# Mutating a minibinder against a bacterial addiction module antitoxin

The target is a bacterial addiction module antitoxin.

Target sequence: MVTSKTKPKLLPFDAARYLTDDAAIAEYMTAVLETEDTDLLLLALSDVARAKGMAQVAKDAGLGRESLYKALAPGAKPRLDTILKVARALGVRFTAHPI

Starting minibinder: MEHLLKKFEIALDLVENGIFAVDTAVARRHVRSMIGVEKNHAKTLKKEIKEDGIDAELKKARIKRAKRNIKRLEAILAN

The predicted pose of the binder on its target:
């Protein structure tokens, strides 16, 4: 939180910096899905999209850039087909496993 | 998973040393995400130990590390 008296602004903590390869992306996505927290799922998709390039991901998903930003925003409730298009554009394939 | 957690632990060190800020809602959501990942990994390791016990001592050490990192992350959120 920024106050009226603050230290020099530092780099914000951002998981996207560490999503540098497909294995790390897959591990992150899998772990987030298993939390069953949809807001964290949107965050994870946003992180991966930023790591790969938002403009390119929007293009590959068939979305406007504004629509992609809005779909992945905190508290958004995107349609399931939107989520699947974004995941496909990120090179992420979902598989189902018995629990 | 160990590769991702190693990267996350480096990021955690940088937060604790004042290099990365956690003063925005997005940054704090990332801290919550890391807690979820660590908890899920510890849960998976516990299940694996119960199922067959392969590498149980290594997996127990990794569970202990996950618990320490969860406490560190929760302390960051408490601020």
């Amino acid at each position: 939180m920024v106050t009226s008296k603050t230290k020099p602004k530092l780099l914000p903590f951002d998981a996207a910096r560490y999503l540098t390869d497909d294995a790390a992306i897959a591990e992150y996505m899998t772990a987030v899905l298993e939390t069953e927290d949809t807001d964290l799922l949107l965050l994870a998709l946003s992180d991966v999209a930023r790591a790969k390039g938002m403009a390119q991901v929007a293009k590959d998903a068939g979305l406007g850039r504004e629509s992609l930003y809005k779909a992945l925003a905190p508290g958004a409730k995107p349609r399931l087909d939107t989520i699947l298009k974004v995941a496909r554009a990120l090179g992420v394939r979902f598989t189902a496993h018995p629990i | 998973m160990e590769h991702l957690l190693k990267k996350f632990e480096i990021a955690l060190d940088l937060v604790e040393n004042g290099i990365f800020a956690v003063d925005t809602a997005v940054a704090r959501r990332h801290v919550r995400s890391m807690i979820g990942v660590e908890k899920n990994h510890a849960k998976t390791l516990k299940k694996e130990i119960k199922e067959d016990g392969i590498d149980a001592e290594l997996k127990k050490a990794r569970i202990k590390r996950a618990k320490r990192n969860i406490k560190r992350l929760e302390a960051i959120l408490a601020n």

All structures and binding outcomes here are computed predictions, not measurements.

## H3N and D23I

What happens when the binder's H3, in helix 1, becomes asparagine and its loop residue D23 becomes isoleucine? The starting design cannot be placed reliably on the target, so none of its residues has known contacts.

Result: The pair is predicted to impair binding. Placement stays uncertain, leaving no contacts to explain why, and the starting design remains the current lead.

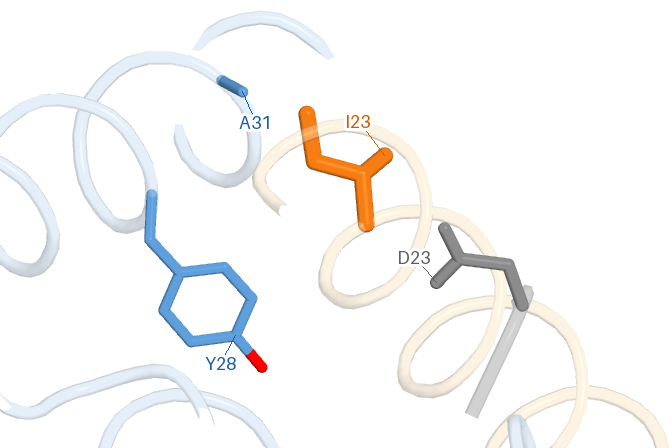
D23I near target Y28 and A31, with the old binder overlaid on the new pose; close-ups show old side chains in gray, new ones in orange and target residues in blue. Throughout, dashed lines are the polar contacts of just the one model drawn; the discussion ignores those that don't recur across predictions.

## F20V and H30M

How does the binder respond to a smaller side chain at loop position 20 and a flexible, nonpolar one at position 30 in helix 2?

Result: Predicted binding is about the same, so neither mutation is kept. This candidate does have a defined pose, with V20 against target F13 and M30 against F13 and A15.

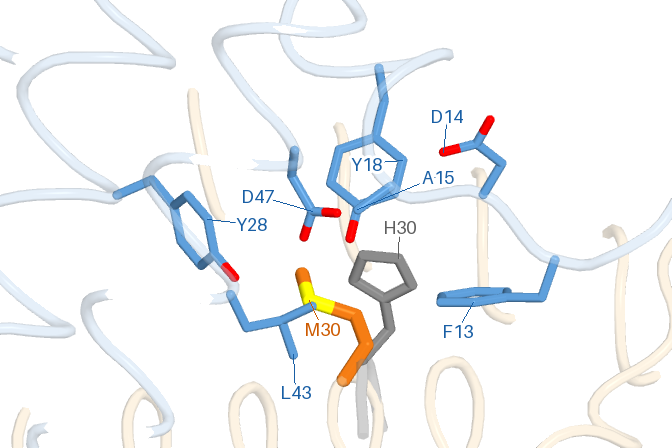
H30M with target residues including F13, A15, Y28 and L43.

## A27M and H30V

What if helix 2 gains a longer side chain at A27 and a branched valine at H30?

Result: This combination is expected to impair binding and is dropped. Without a trustworthy pose, the cause is unclear.

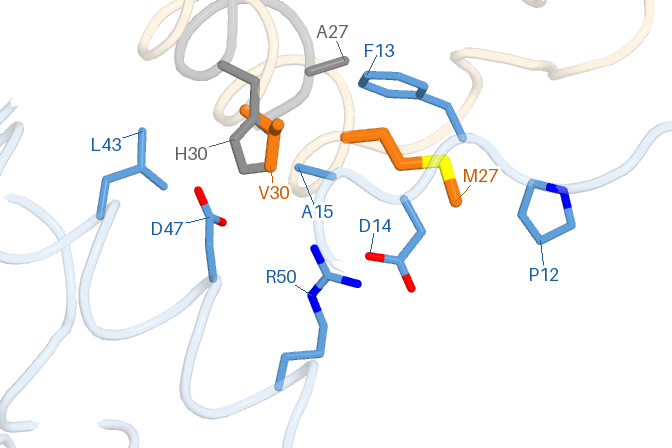
A27M and H30V near target F13, A15, L43 and D47.

## F20V

What does trading the loop's aromatic F20 for valine do by itself?

Result: The prediction hardly moves, and the binder's position remains unresolved. The current lead stays.

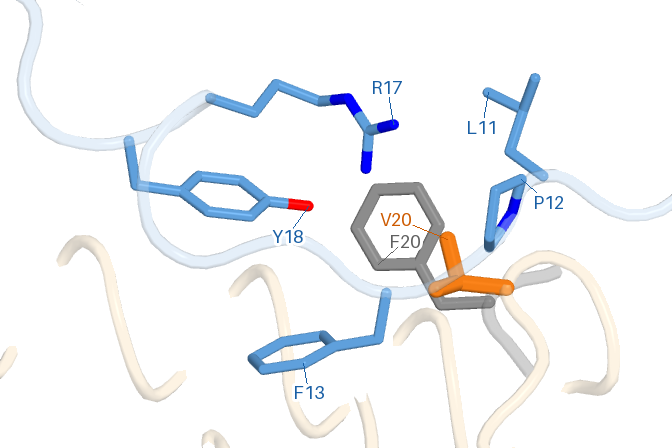
F20V beside target L11, P12, F13, R17 and Y18.

## R29K

Does it matter whether arginine or lysine carries the positive charge at position 29 in helix 2?

Result: Modelled binding is essentially unchanged, with no dependable pose. The mutation is not adopted.

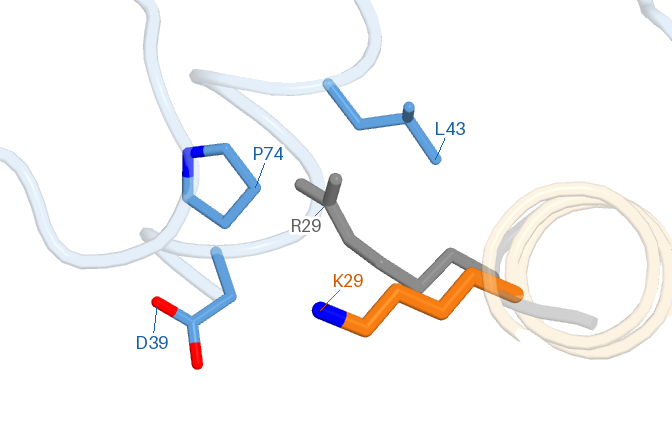
R29K with target D39, L43 and P74.

## K7G and T24K

What comes of removing the side chain of K7 in helix 1 while changing loop residue T24 to lysine?

Result: Together they are predicted to impair binding and are set aside. Glycine tends to destabilize helices, which may contribute, but there are no reliable contacts to consult.

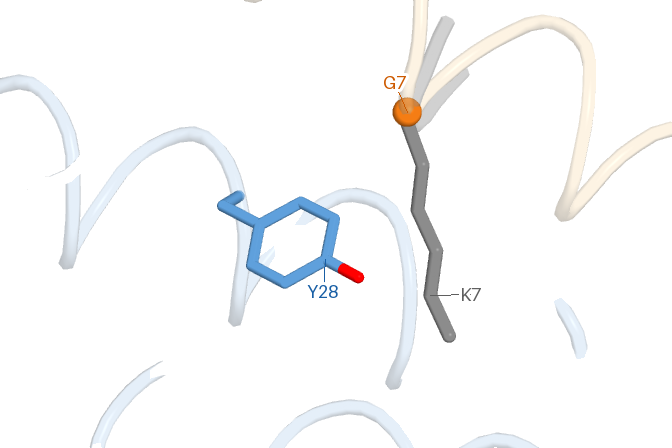
K7G near target Y28, with the old binder overlaid on the new pose.

## L4K and V15W

How does helix 1 fare with a charge at L4 and a bulky tryptophan at V15?

Result: Impaired binding is predicted, so the current lead holds. The pose is too uncertain to implicate either mutation.

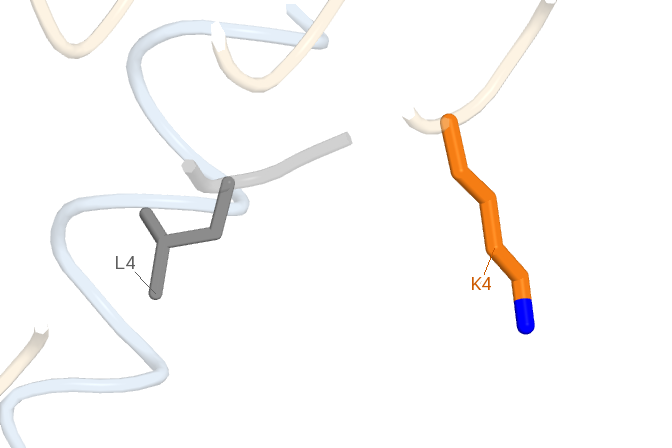
L4K, with the old binder overlaid on the new pose and no target residue close enough to draw.

## F20M and D23W

What if the binder's loop exchanges aromatic F20 for methionine and acidic D23 for tryptophan?

Result: These mutations are expected to impair binding and are discarded. The model offers no firm placement from which to infer a reason.

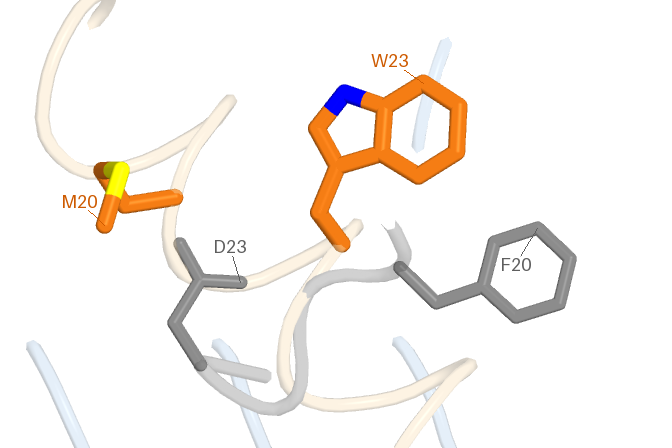
F20M and D23W, with the old binder overlaid on the new pose and no target residue within drawing range.

## H30K and R32L

What follows when helix 2 gains a positive charge at position 30 and loses one at 32?

Result: The exchange impairs predicted binding and is not kept. Its contacts cannot be assigned with confidence.

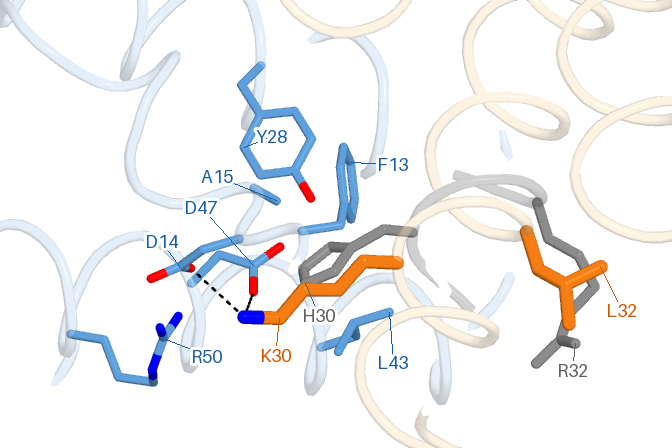
H30K and R32L with target F13, Y28, L43, D47 and R50.

## H30M and N40R

How does methionine at position 30 combine with arginine in place of N40, farther along helix 2?

Result: The two are predicted to impair binding, and the unsettled pose gives no explanation. The starting design is still the current lead.

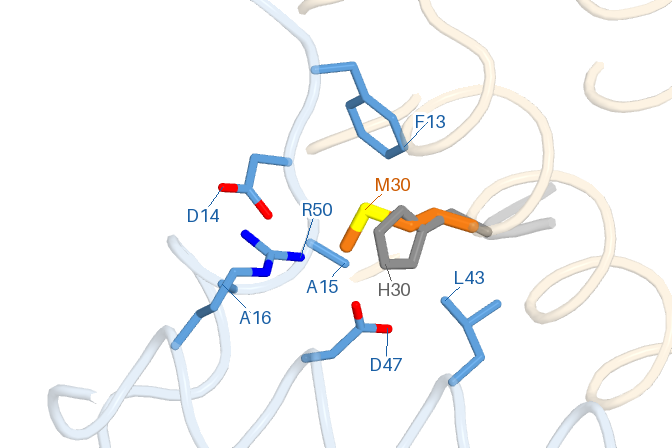
H30M near target F13, A15, L43 and D47.

## A11F and S33F

What happens when two small residues, A11 in helix 1 and S33 in helix 2, both become phenylalanine?

Result: The pair is predicted to improve binding greatly, and this candidate becomes the current lead.

The binder now has a well-defined pose. Its F11 rests against target F13 and Y18, while its F33 meets target Y28, A31, V32, T35 and L40. The rings probably bury largely nonpolar surfaces that alanine and serine are too short to cover, giving each helix an anchor. Because they arrive together, neither can take the credit alone.

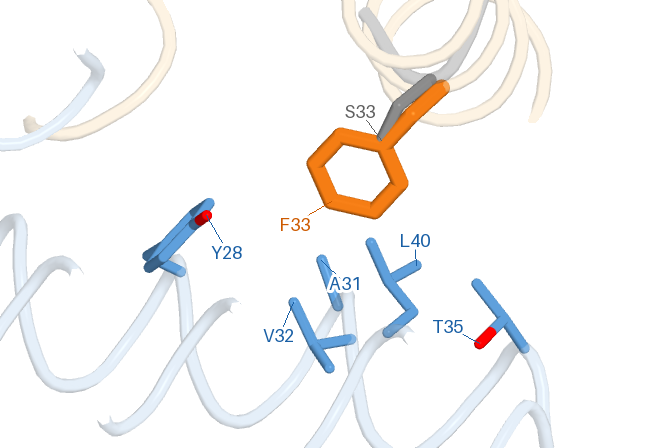
S33F among target Y28, A31, V32, T35 and L40, with the old binder overlaid on the new pose.

## V37Y

The binder's V37, in helix 2, only grazes target A31. What does a tyrosine do there?

Result: V37Y is predicted to impair binding severely and is rejected. Y37 lies against target A31, but binder M1 loses its packing with target E27. The large ring may shift the binder at a spot with little spare room.

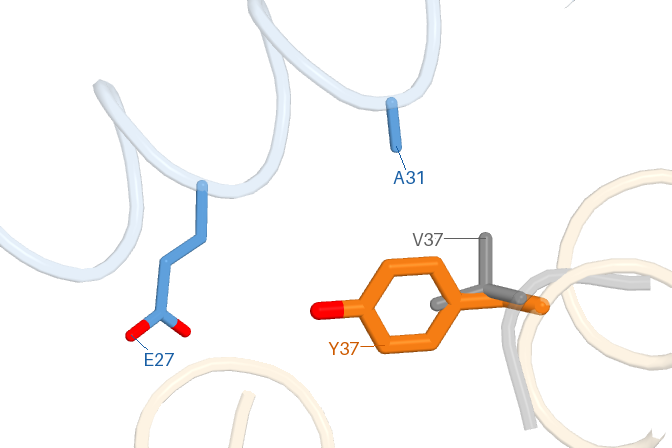
V37Y beside target E27 and A31.

## H3N and L4I

In helix 1, H3 touches target A23, A24 and E27, and L4 touches E27 and Y28. Both make backbone hydrogen bonds to E27, and H3 adds a further hydrogen bond to it. How do asparagine and isoleucine compare?

Result: Predicted binding holds about level, and the current lead stays. The hydrogen bonds and packing persist, apart from the contact with target A24, which likely explains the tolerance.

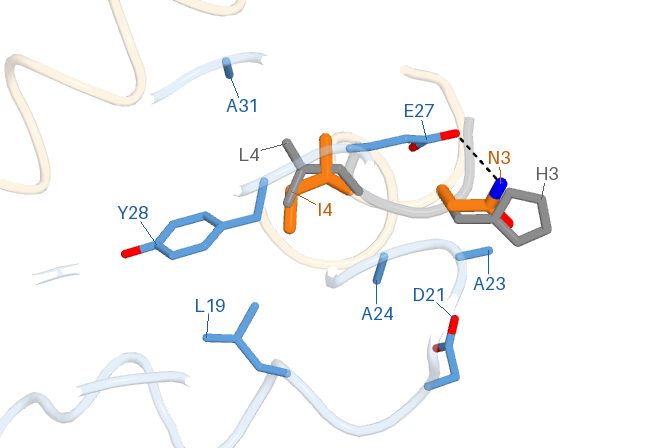
H3N and L4I with target A23, A24, E27 and Y28.

## A21K and F33Y

The binder's loop residue A21 contacts target L10 and shares a backbone hydrogen bond with L11. In helix 2, F33 covers target Y28, A31, V32, T35 and L40. What if they become lysine and tyrosine?

Result: Little changes in predicted binding, and neither mutation is carried forward. The pose, however, is different: K21 only brushes target Y18, and Y33 sits against P12 and F13. A similar outcome can therefore hide a rearranged interface, and this one does not show that tyrosine suits the original F33 site.

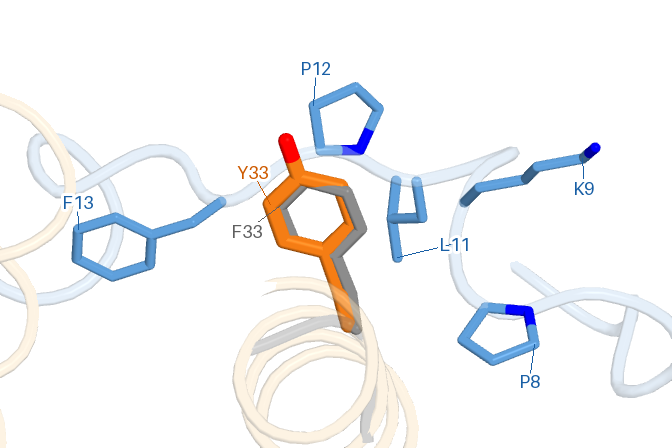
F33Y near target L11, P12 and F13, with the old binder overlaid on the new pose.

## F20V and R29K

In the current lead, loop residue F20 leans on target L11 and R17, while R29 in helix 2 has no consistent target partner. What do valine and lysine do together here?

Result: A large improvement in binding is predicted, making this the current lead.

K29 forms a salt bridge with target D37, and V20 lightly touches target L10, L11, P12, F13 and R17. The charge pairing may add attraction while the smaller valine lets the loop settle, though their shares cannot be separated. Each mutation alone makes little difference to the starting design, so the benefit probably depends on the phenylalanine anchors, on combining the two, or both.

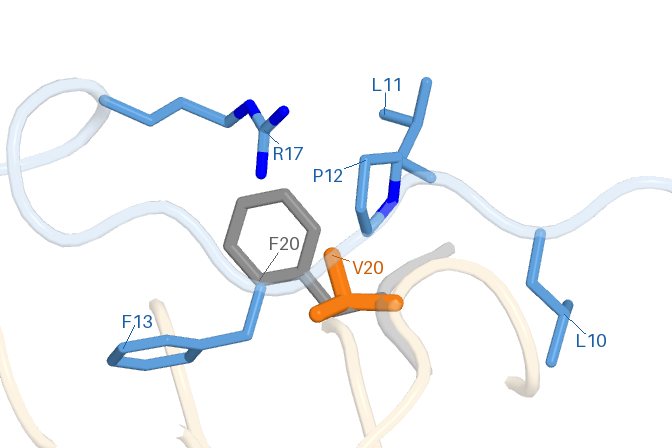
F20V beside target L10, L11, P12, F13 and R17.

## H30M

The binder's H30, in helix 2, now contacts target F13 and hydrogen bonds to Y18 and Y28. What is the effect of methionine alone?

Result: H30M is predicted to improve binding and joins the current lead.

The histidine's hydrogen bonds disappear, but M30 nestles against target F13, Y28 and L43, and binder I10 gains contact with target Y18. A flexible, nonpolar chain seems to fit this hydrophobic patch better than a polar ring. The earlier candidates with methionine, valine or lysine here show no gain, but each carries a second mutation and lacks the phenylalanine anchors.

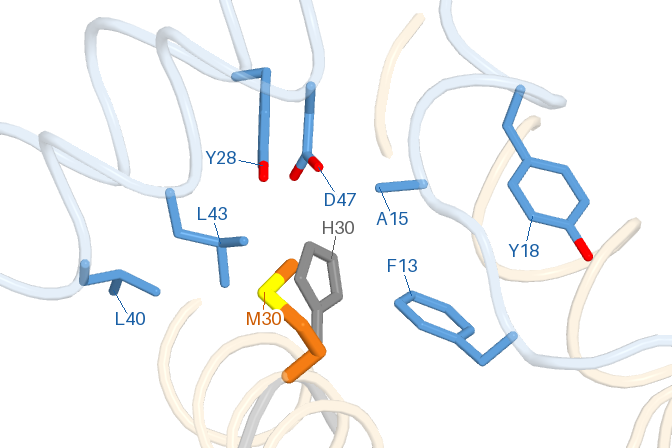
H30M among target F13, Y18, Y28 and L43.

## M1V

At the binder's N-terminal tip, M1 lies against target E27 and makes a backbone hydrogen bond to it. How does the shorter valine fare?

Result: Binding is expected to stay much the same, so M1 is retained. V1 loses the packing but keeps the hydrogen bond, suggesting that this side chain contributes little.

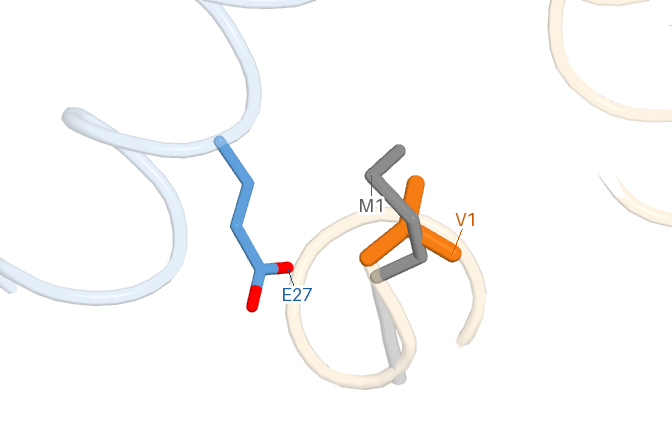
M1V beside target E27.

## The design with A11F, F20V, R29K, H30M and S33F

The best design overall carries these five mutations, which together are predicted to improve binding greatly over the start. Its interface is modelled with confidence.

Final sequence: MEHLLKKFEIFLDLVENGIVAVDTAVARKMVRFMIGVEKNHAKTLKKEIKEDGIDAELKKARIKRAKRNIKRLEAILAN

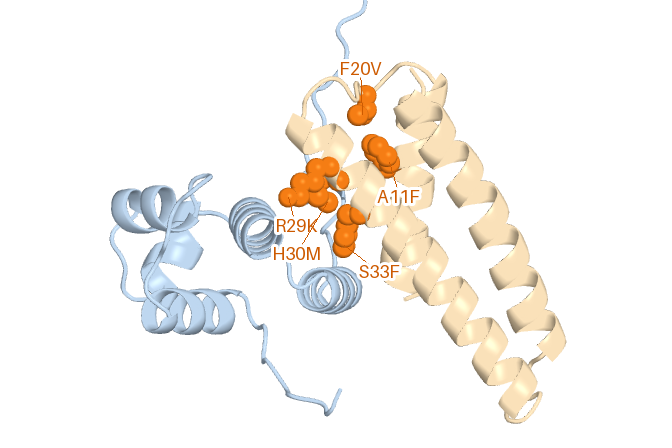
The final complex, with the target in pale blue, the binder in pale orange and side chains that differ from the start as orange spheres.

## What this target wants from a binder

The predictions favor a hydrophobic center built from two binder helices. That means phenylalanine at position 11 against target F13 and Y18, phenylalanine at 33 against target Y28, A31, V32, T35 and L40, and flexible methionine at 30 reaching target F13, Y28 and L43. Binder I10, L14, A27 and M34 add nonpolar support around target F13 and Y18.

Polar contacts frame this center in the model. Binder K29 pairs with target D37, and binder K7 with target D21. Binder positions 1, 3 and 4 hydrogen bond to target E27 and tolerate modest substitutions that preserve those bonds. In the binder's loop, I19 and A21 pair backbone to backbone with target L11, with a compact valine between them.

The predictions argue most clearly against a bulky tyrosine at position 37. Glycine at 7, lysine at 4 or 30, and large hydrophobic residues at 23 also merit caution, though they appear only in paired mutations with uncertain poses. Added bulk is favored where it covers a broad nonpolar patch, and a mutation that looks neutral in a poorly anchored binder can be worth retesting once the pose is defined.